Q: The target is a BON domain-containing protein from Sphingobacteriaceae.

Target sequence: MGLFDQVNKAVVNQQQQNNYGDVLKKAGINIPNLWVQDVDGTLTIAGTVPDMQTAEKAVAALKSQPGVVNVFNLLEMEDLTSKNIKMKVITQSSNLNIRKGPGTDYEIVGKAKHESQVQLIKKMYNDWYYVRTEDGVEGFSSANYLQGI

Starting antibody Fv, numbered sequentially along each chain: VH: EVQLVESGPALVKPTQTLTLTCSFSGFSLTRIFATVSWIRQPPGKALEWLALIMNLPFEEYITYSSSLKTRLTISKDTSKSQVVLTMTNMDPVDTATYYCARSKINFAENKWAIDLWGRGTLVTVSS VL: QPVLTQPPSASGTPGQRVTISCSGSSSNIDSLGVSWYQQVPGTAPKLLIYGNDERPSGVPDRFSGSKSATSASLAISGLQSEDEADYYCAALDSSGSLRVVFGGGTKLTVL

Backbone model:
């Protein structure tokens, strides 16, 4: 079950999204493509922010709201494709897992070879990078195993 | 500079499959909720939406015109900066200018718009 | 058979105010906002109004929009000869999968 299985139902839950959108605006935070979903006090926030500080402020503002127990952060930073940034896989000897989502709980969809280069496409809040391998596999990998060239 | 450019055949024979490519630059379809639509316009007639593809964090959201969905397939290739539309079983009534277009959406503010259009490509279906 | 209904034509003289209506249902008009597009013959459409009443940068303030639960309206005040074009309303319909719906278009003539 995906977090966004019911995109068309966003309209049904508009009051919740509008309320949390207003919280962020009052905190001086503008996220043009904002999504906020509240399920029993666990919020999911998604959208594009310019930097990690903005993401941290957004999460903090939501956590301060009544009834919020937890915030699941899917905020991403701006796409870096046009900058053509290459990073080296710096695993000790193994190939680096490329995953469907930004965390170790997500399905492995491919691997980047040890010492190969990947293109950095975007950064996630939680030190996961969306990359494209030399073999054309796209997905998420831990930033801990990537080094800027 | 942000732009979209449609490409494909100018002439297609009845029953053939049309493949149109939307090449884009200056923006990315890996950004969450990034959306591209295909829209057509027969000569002298109204705009008709065909399909959209919207980026989600871990998947794509795809919808089609209900009357044409059995004939349409939309896909994207982010490594080539392209969105592709395939339309099967072409007929002379499908003669139209075909546009690709980008949408922006904010679910929290109820704001959606098609903010960028390609120049369009005329496809004539004739024997 | 457009989901949104517009008058097929409208006209006015320079300096007048003209309105163009767009009738639909709550599942589209009252969903993620109504947008309006201007199309000069032989060119691609361009965004004129989004979010029911907001203008993108570069659109003169004589263009304005409004809506109710099932309809929307574009108003053009201080009509000018260059306003002669086709005008389309659009929205996302949320009654099922999200789909874009357009009006049938209105040809505006400046007399």

A: All structures and outcomes here are computed predictions, with no binding measurements behind them.

Q: Could mutating light Leu32 to Tyr, in CDR-L1, weaken the interaction with the target?

A: Yes, the prediction is much weaker binding. Light Leu32 rests against Val11 on a target helix, and with Tyr the antibody cannot be placed reliably. A larger, more rigid ring may not fit where the aliphatic side chain does. The starting design remains the incumbent, the best so far.

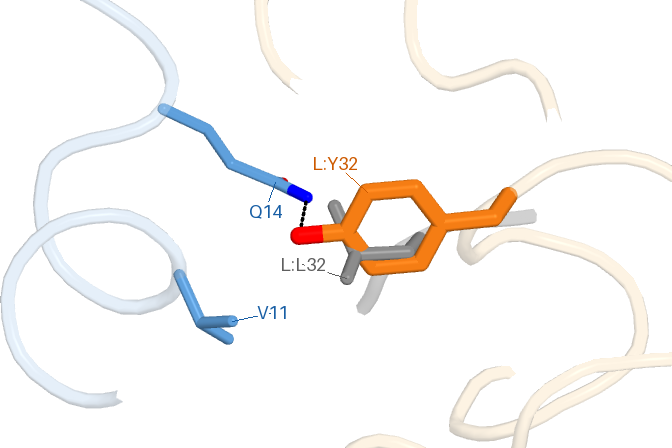
Light Leu32 to Tyr is shown by target Val11 and Gln14, with the old side chain gray, the new one orange and target residues blue. In every panel, a dashed line is a polar contact in that particular model; the discussion ignores those that don't recur across predictions.

Q: Tell me whether heavy Ile32 to Leu with heavy Asn106 to Asp leaves the antibody binding better or worse than the incumbent.

A: Far worse, as predicted, so both are dropped. In CDR-H1, Ile32 packs against target Gly47 and Glu76, and its backbone hydrogen-bonds to target Asn33 and Glu76. In CDR-H3, Asn106 donates a hydrogen bond to the backbone of target Pro32. The variant has no dependable pose. Leu branches differently and Asp cannot donate that bond, but the two effects cannot be separated.

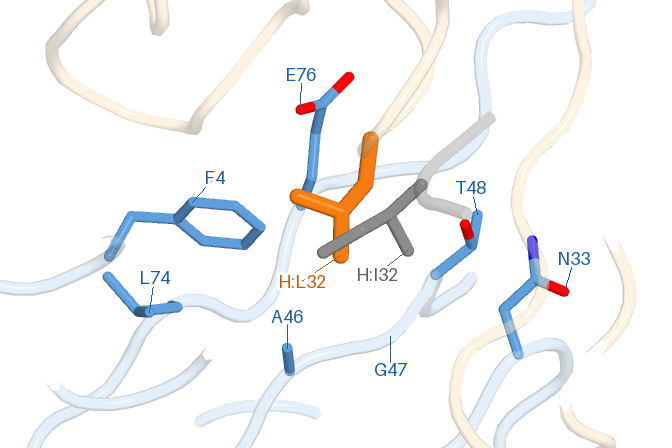
Heavy Ile32 to Leu is shown among target Asn33, Gly47, Thr48 and Glu76.

Q: Does changing heavy Asn106 to Ser and heavy Asn110 to Gly improve binding?

A: Yes, a predicted improvement, and this becomes the incumbent. Position 106 gives up its hydrogen bond to target Pro32, and position 110 its packing against target Gln14, leaving only glancing contacts. Heavy Ala108 also eases off target Leu34. In exchange, heavy Phe107 reaches target Gln17 and light Leu98 reaches target Val11. Smaller residues may let CDR-H3 settle more comfortably, though neither mutation can be credited alone.

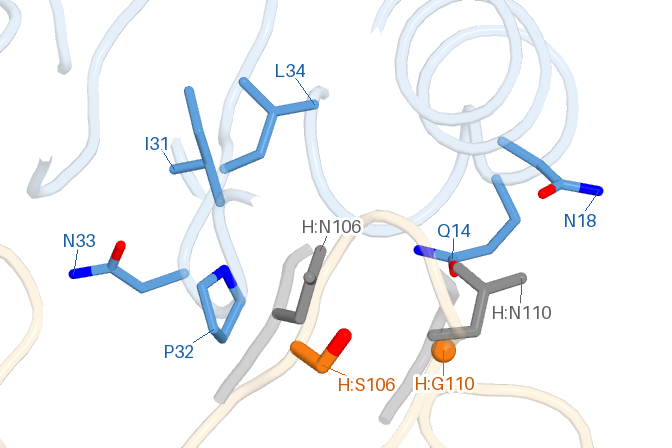
Heavy Asn106 to Ser and Asn110 to Gly are shown near target Gln14, Pro32 and Leu34.

Q: Could heavy Glu59 to Asn, together with light Gly96 to Ala, weaken the interaction?

A: Yes, it likely does, and the incumbent stays. Glu59, in CDR-H2, brushes target Gly2, Leu3 and Phe4, while the shorter Asn makes no lasting contact. In CDR-L3, the backbone hydrogen bond from position 96 to target Asn8 disappears, perhaps because Ala restricts the loop. Heavy Phe33 and Pro57 also lose their packing against target Ala46 and Leu74, respectively. Either mutation could be responsible.

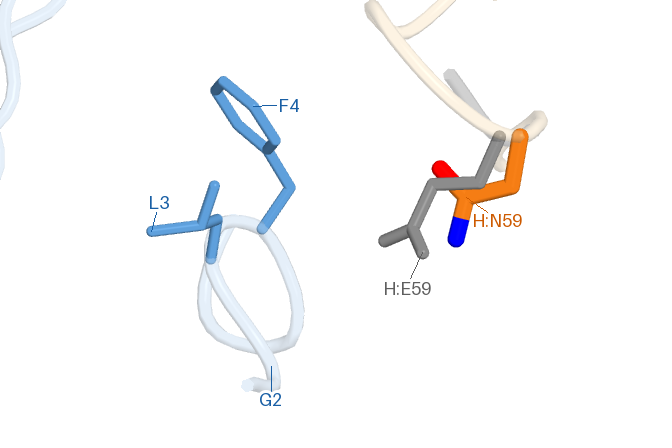
Heavy Glu59 to Asn is shown beside target Gly2, Leu3 and Phe4.

Q: Is binding better or worse with heavy Ile105 to Phe and heavy Ala108 to Ser?

A: Neither; predicted binding is about equal, and the incumbent is kept. Both Ile and Phe at 105 only graze target Pro32 and Asn33. Ala108 skims target Gln17, Asn18 and Leu34, and Ser adds just a faint touch on Gln14. These CDR-H3 side chains seem too peripheral for the added ring and hydroxyl to matter much.

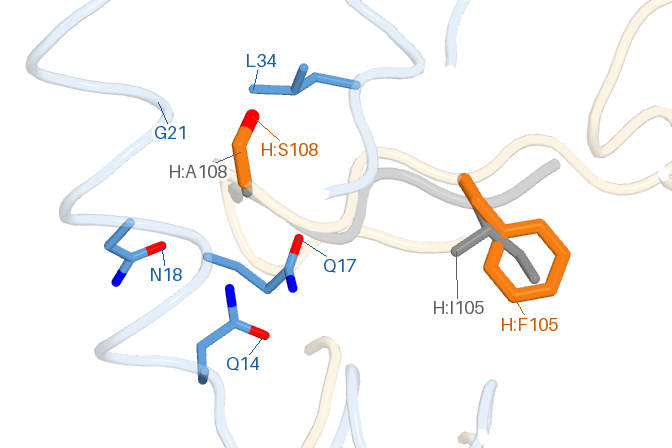
Heavy Ala108 to Ser and Ile105 to Phe are shown with target Gln14, Gln17, Asn18 and Leu34.

Q: Does the design with heavy Thr30 to Asp and light Leu98 to Met represent an improvement?

A: No, a large predicted regression, and it is set aside. Thr30, in CDR-H1, hydrogen-bonds to target Asp79, lies against target Ile121 and makes a backbone bond to target Lys122. Leu98, in CDR-L3, sits on target Asn8 and Val11. No convincing pose survives the pair. Replacing a hydroxyl with a carboxylate beside target Asp79 could cause repulsion, although Met may also contribute.

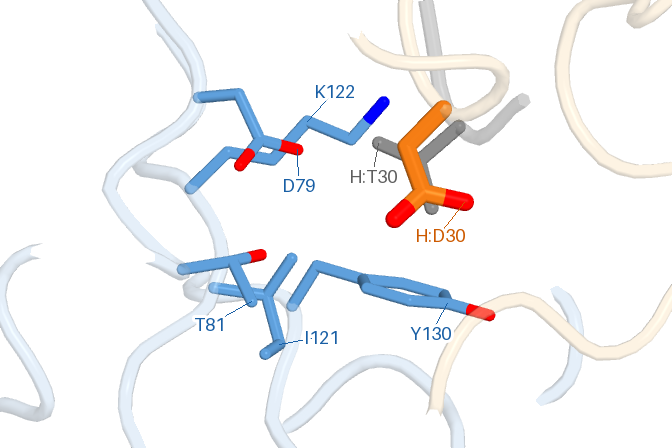
Heavy Thr30 to Asp is shown near target Asp79, Ile121 and Lys122.

Q: Could heavy Phe58 to Lys, heavy Phe107 to Trp and light Leu98 to Trp weaken the interaction?

A: Yes, the trio is expected to weaken it severely, so none is kept. Phe58, in CDR-H2, nestles among target Leu74, Gly101, Pro102, Tyr106 and Phe140. Phe107 lies on target Val11, Gln17 and Trp35, and Leu98 on target Asn8 and Val11. The variant's placement is uncertain. Lys brings charge to a largely nonpolar patch and either Trp could crowd the target helix, so no single cause stands out.

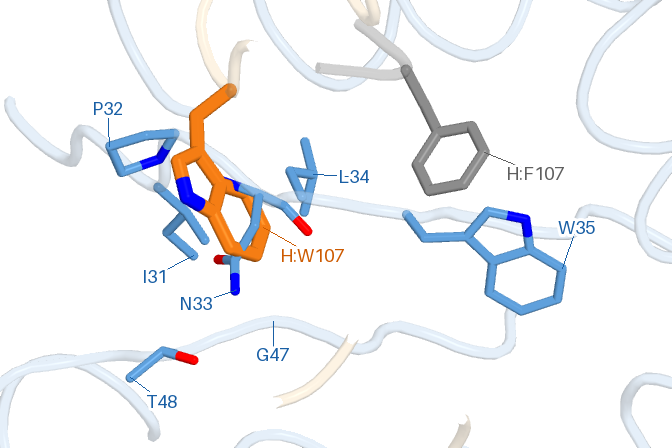
Heavy Phe107 to Trp is shown with the variant laid onto the earlier design's pose, near target Asn33, Leu34 and Trp35.

Q: Tell me whether heavy Phe58 to Tyr with heavy Tyr61 to Phe binds better or worse than the incumbent.

A: Much worse in the prediction, and the incumbent holds. The antibody adopts a different pose, with position 58 leaving its nonpolar patch for target Asn33, Leu34 and Trp35. Position 61, also in CDR-H2, moves from the fringe of target Val7 and Asn8 onto target Leu74. The original patch may not accommodate a hydroxyl at 58, but that mutation is not isolated.

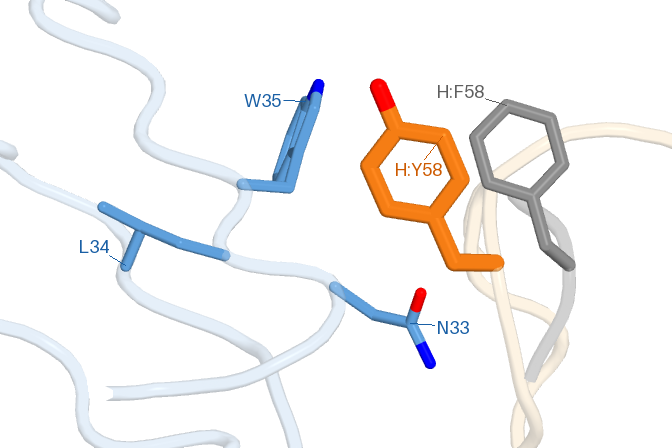
Heavy Phe58 to Tyr is shown with the old binder laid onto the new pose, by target Asn33, Leu34 and Trp35.

Q: Does heavy Ile32 to Val improve binding?

A: Yes, the modelled binding improves, making this the incumbent. Val keeps the packing against target Gly47 and Glu76 and the backbone bond to Glu76. It also restores the backbone bond to target Asn33, which the previous incumbent lacks. Val is beta-branched like Ile but one carbon smaller, which may let the loop sit closer.

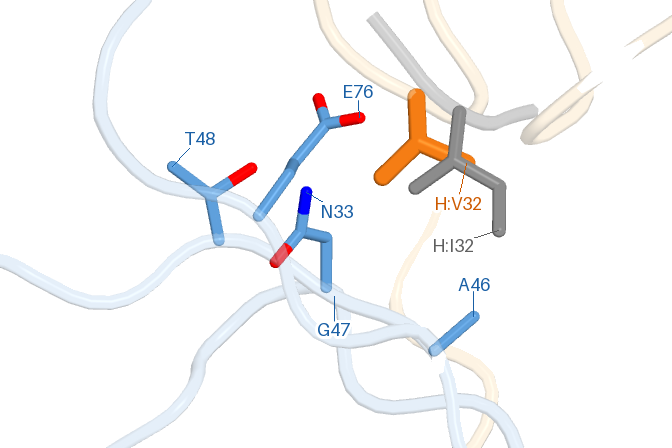
Heavy Ile32 to Val is shown among target Asn33, Gly47 and Glu76.

Q: Could heavy Phe107 to Gly weaken the interaction?

A: Yes, it likely weakens it greatly, so Phe stays. Its ring lies against target Val11, Gln17 and Trp35, and its backbone hydrogen-bonds to target Gln14. With Gly, no trustworthy pose emerges. Removing the ring presumably takes away a hydrophobic anchor between the target's helix and strand, and may loosen CDR-H3 too.

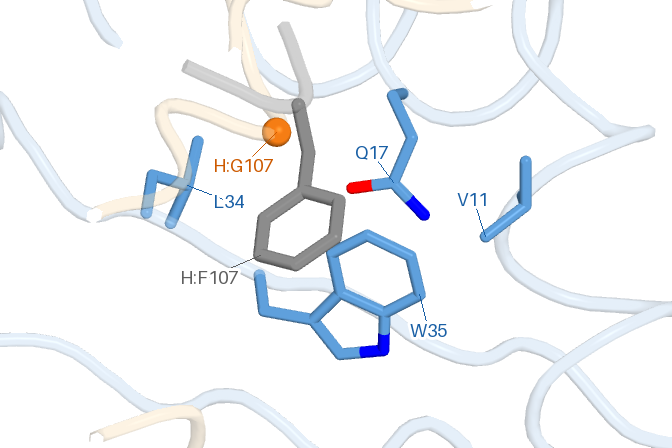
Heavy Phe107 to Gly is shown beside target Val11, Gln17 and Trp35.

Q: Is binding better or worse with heavy Phe58 to Ile, heavy Ile105 to Trp and light Ser31 to Val?

A: Better, as computed, and all three enter the incumbent. Ile58 keeps target Gly101, Tyr106 and Phe140 but gives up Leu74 and Pro102. Trp105 grazes target Pro32 and Asn33, where Ile grazes only Pro32. In CDR-L1, Val31 adds a faint contact with target Gln14 to the one Ser makes with Val11.

Elsewhere, heavy Arg31 and Val32 lose hydrogen bonds to target Thr48 and Asn33, respectively, and heavy Phe107 eases off target Gln17. These contacts do not explain the gain, though they suggest that position 58 need not be aromatic.

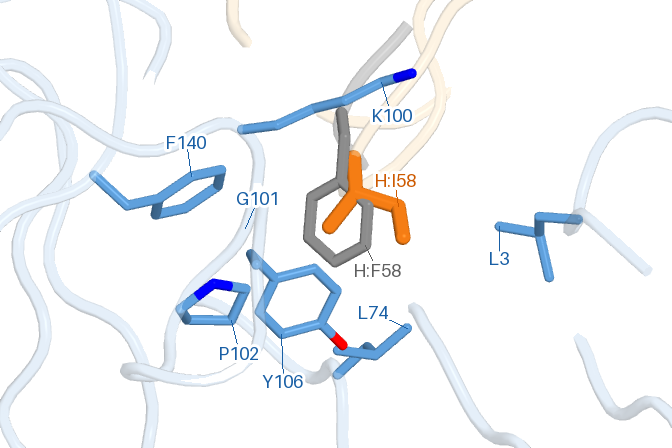
Heavy Phe58 to Ile is shown among target Leu74, Gly101, Pro102, Tyr106 and Phe140.

Q: Does heavy Phe107 to Tyr represent an improvement?

A: No, a steep predicted regression, and Phe is retained. Tyr preserves the packing against target Val11 and Trp35 and the backbone bond to Gln14, and even reaches Gln17, so the contacts do not account for the drop. One possibility is that the site needs a ring but penalizes burying a hydroxyl.

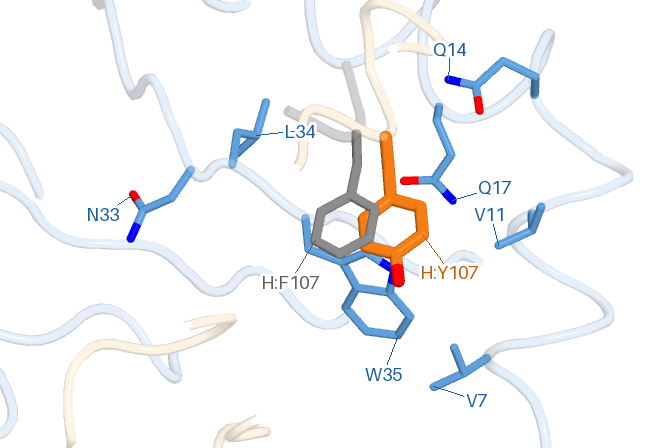
Heavy Phe107 to Tyr is shown with target Val11, Gln14, Gln17 and Trp35.

Q: Could heavy Glu59 to Gln weaken the interaction?

A: Unlikely; it should stay similar, and the incumbent is unchanged. Glu now rests on target Phe4 and Gln does the same, while heavy Gly110 picks up a backbone bond to target Gln14. The two side chains are equally long, so the charge appears dispensable.

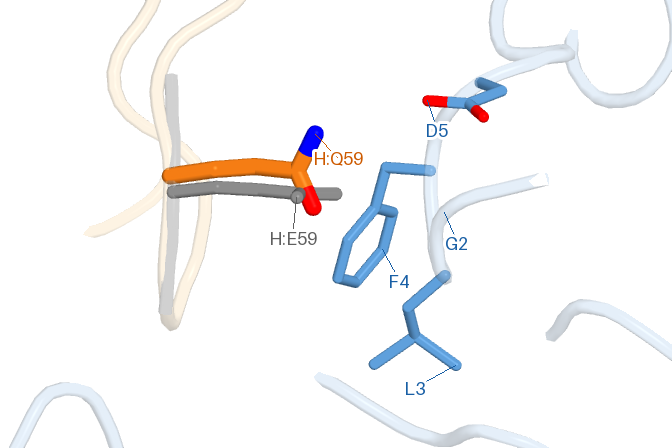
Heavy Glu59 to Gln is shown near target Leu3, Phe4 and Asp5.

Q: Tell me whether heavy Tyr61 to Ser leaves binding better or worse.

A: Neither; predicted binding is roughly level, so Tyr stays. In the incumbent it packs against target Val7 and hydrogen-bonds to target Asn8, whereas Ser makes no persistent contact. Light Gly96 also loses its backbone bond to Asn8, while light Leu98 gains packing there. That may compensate, or Tyr61 may simply contribute little.

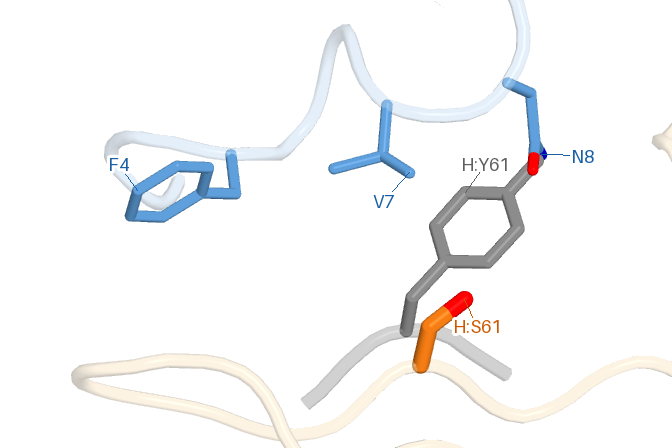
Heavy Tyr61 to Ser is shown by target Phe4, Val7 and Asn8.

Q: Does heavy Leu56 to Trp with light Val31 to Ile improve binding?

A: No, a predicted regression, and both are dropped. In CDR-H2, position 56 trades target Phe4 for Leu3, Val7, Ala10 and Trp35, while light position 31 shifts from the edge of target Val11 and Gln14 onto Val12.

Heavy Arg31 regains its bond to target Thr48, and heavy Phe107 its contact with Gln17. However, heavy Pro57 leaves target Leu74, and the backbone bond to target Gln14 passes from heavy Phe107 to Gly110. The added bulk may displace a better fit, with neither mutation singled out.

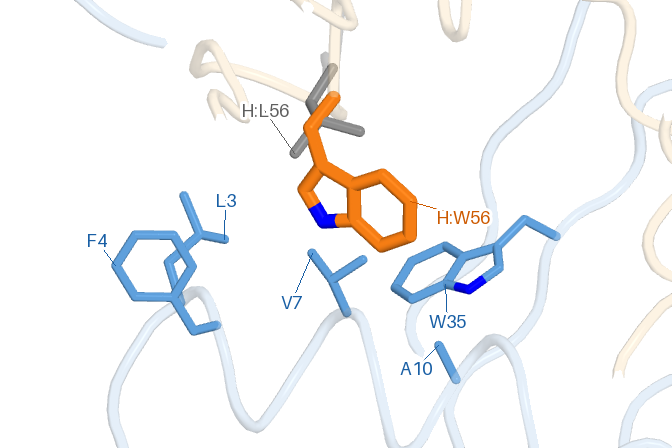
Heavy Leu56 to Trp is shown among target Leu3, Phe4, Val7, Ala10 and Trp35.

Q: Which design is best overall?

A: The one carrying heavy Ile32 to Val, Phe58 to Ile, Ile105 to Trp, Asn106 to Ser and Asn110 to Gly, plus light Ser31 to Val. It is predicted to bind far better than the start, with a confidently modelled interface.

Final sequence: VH: EVQLVESGPALVKPTQTLTLTCSFSGFSLTRVFATVSWIRQPPGKALEWLALIMNLPIEEYITYSSSLKTRLTISKDTSKSQVVLTMTNMDPVDTATYYCARSKWSFAEGKWAIDLWGRGTLVTVSS VL: QPVLTQPPSASGTPGQRVTISCSGSSSNIDVLGVSWYQQVPGTAPKLLIYGNDERPSGVPDRFSGSKSATSASLAISGLQSEDEADYYCAALDSSGSLRVVFGGGTKLTVL

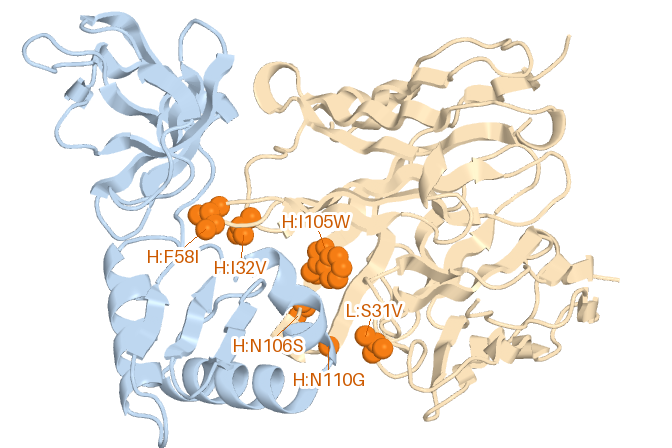
The whole final complex is shown with the target pale blue, the binder pale orange and side chains that differ from the start as orange spheres.

Q: What does this target want from a binder?

A: The predictions favor nonpolar side chains of the right size: heavy Phe107 on target Val11 and Trp35, heavy Val32 on target Gly47 and Glu76, and light Leu32 on target Val11. The best design also sets heavy Ile58 against target Tyr106 and Phe140, heavy Leu56 against target Phe4, and light Leu98 against target Val11.

Its polar contacts include hydrogen bonds from heavy Ser28 and Thr30 to target Asp79, and salt bridges from heavy Arg31 to target Glu78 and heavy Glu109 to target Lys25. Small residues at heavy 106 and 110 are favored as a pair, while heavy 59 tolerates Gln and heavy 61 tolerates Ser.

The clearest things to avoid are Gly or Tyr at heavy 107 and Tyr at light 32. Asp at heavy 30, Lys or Tyr at heavy 58, and Trp at heavy 56 are also suspect, though each appears only alongside other mutations.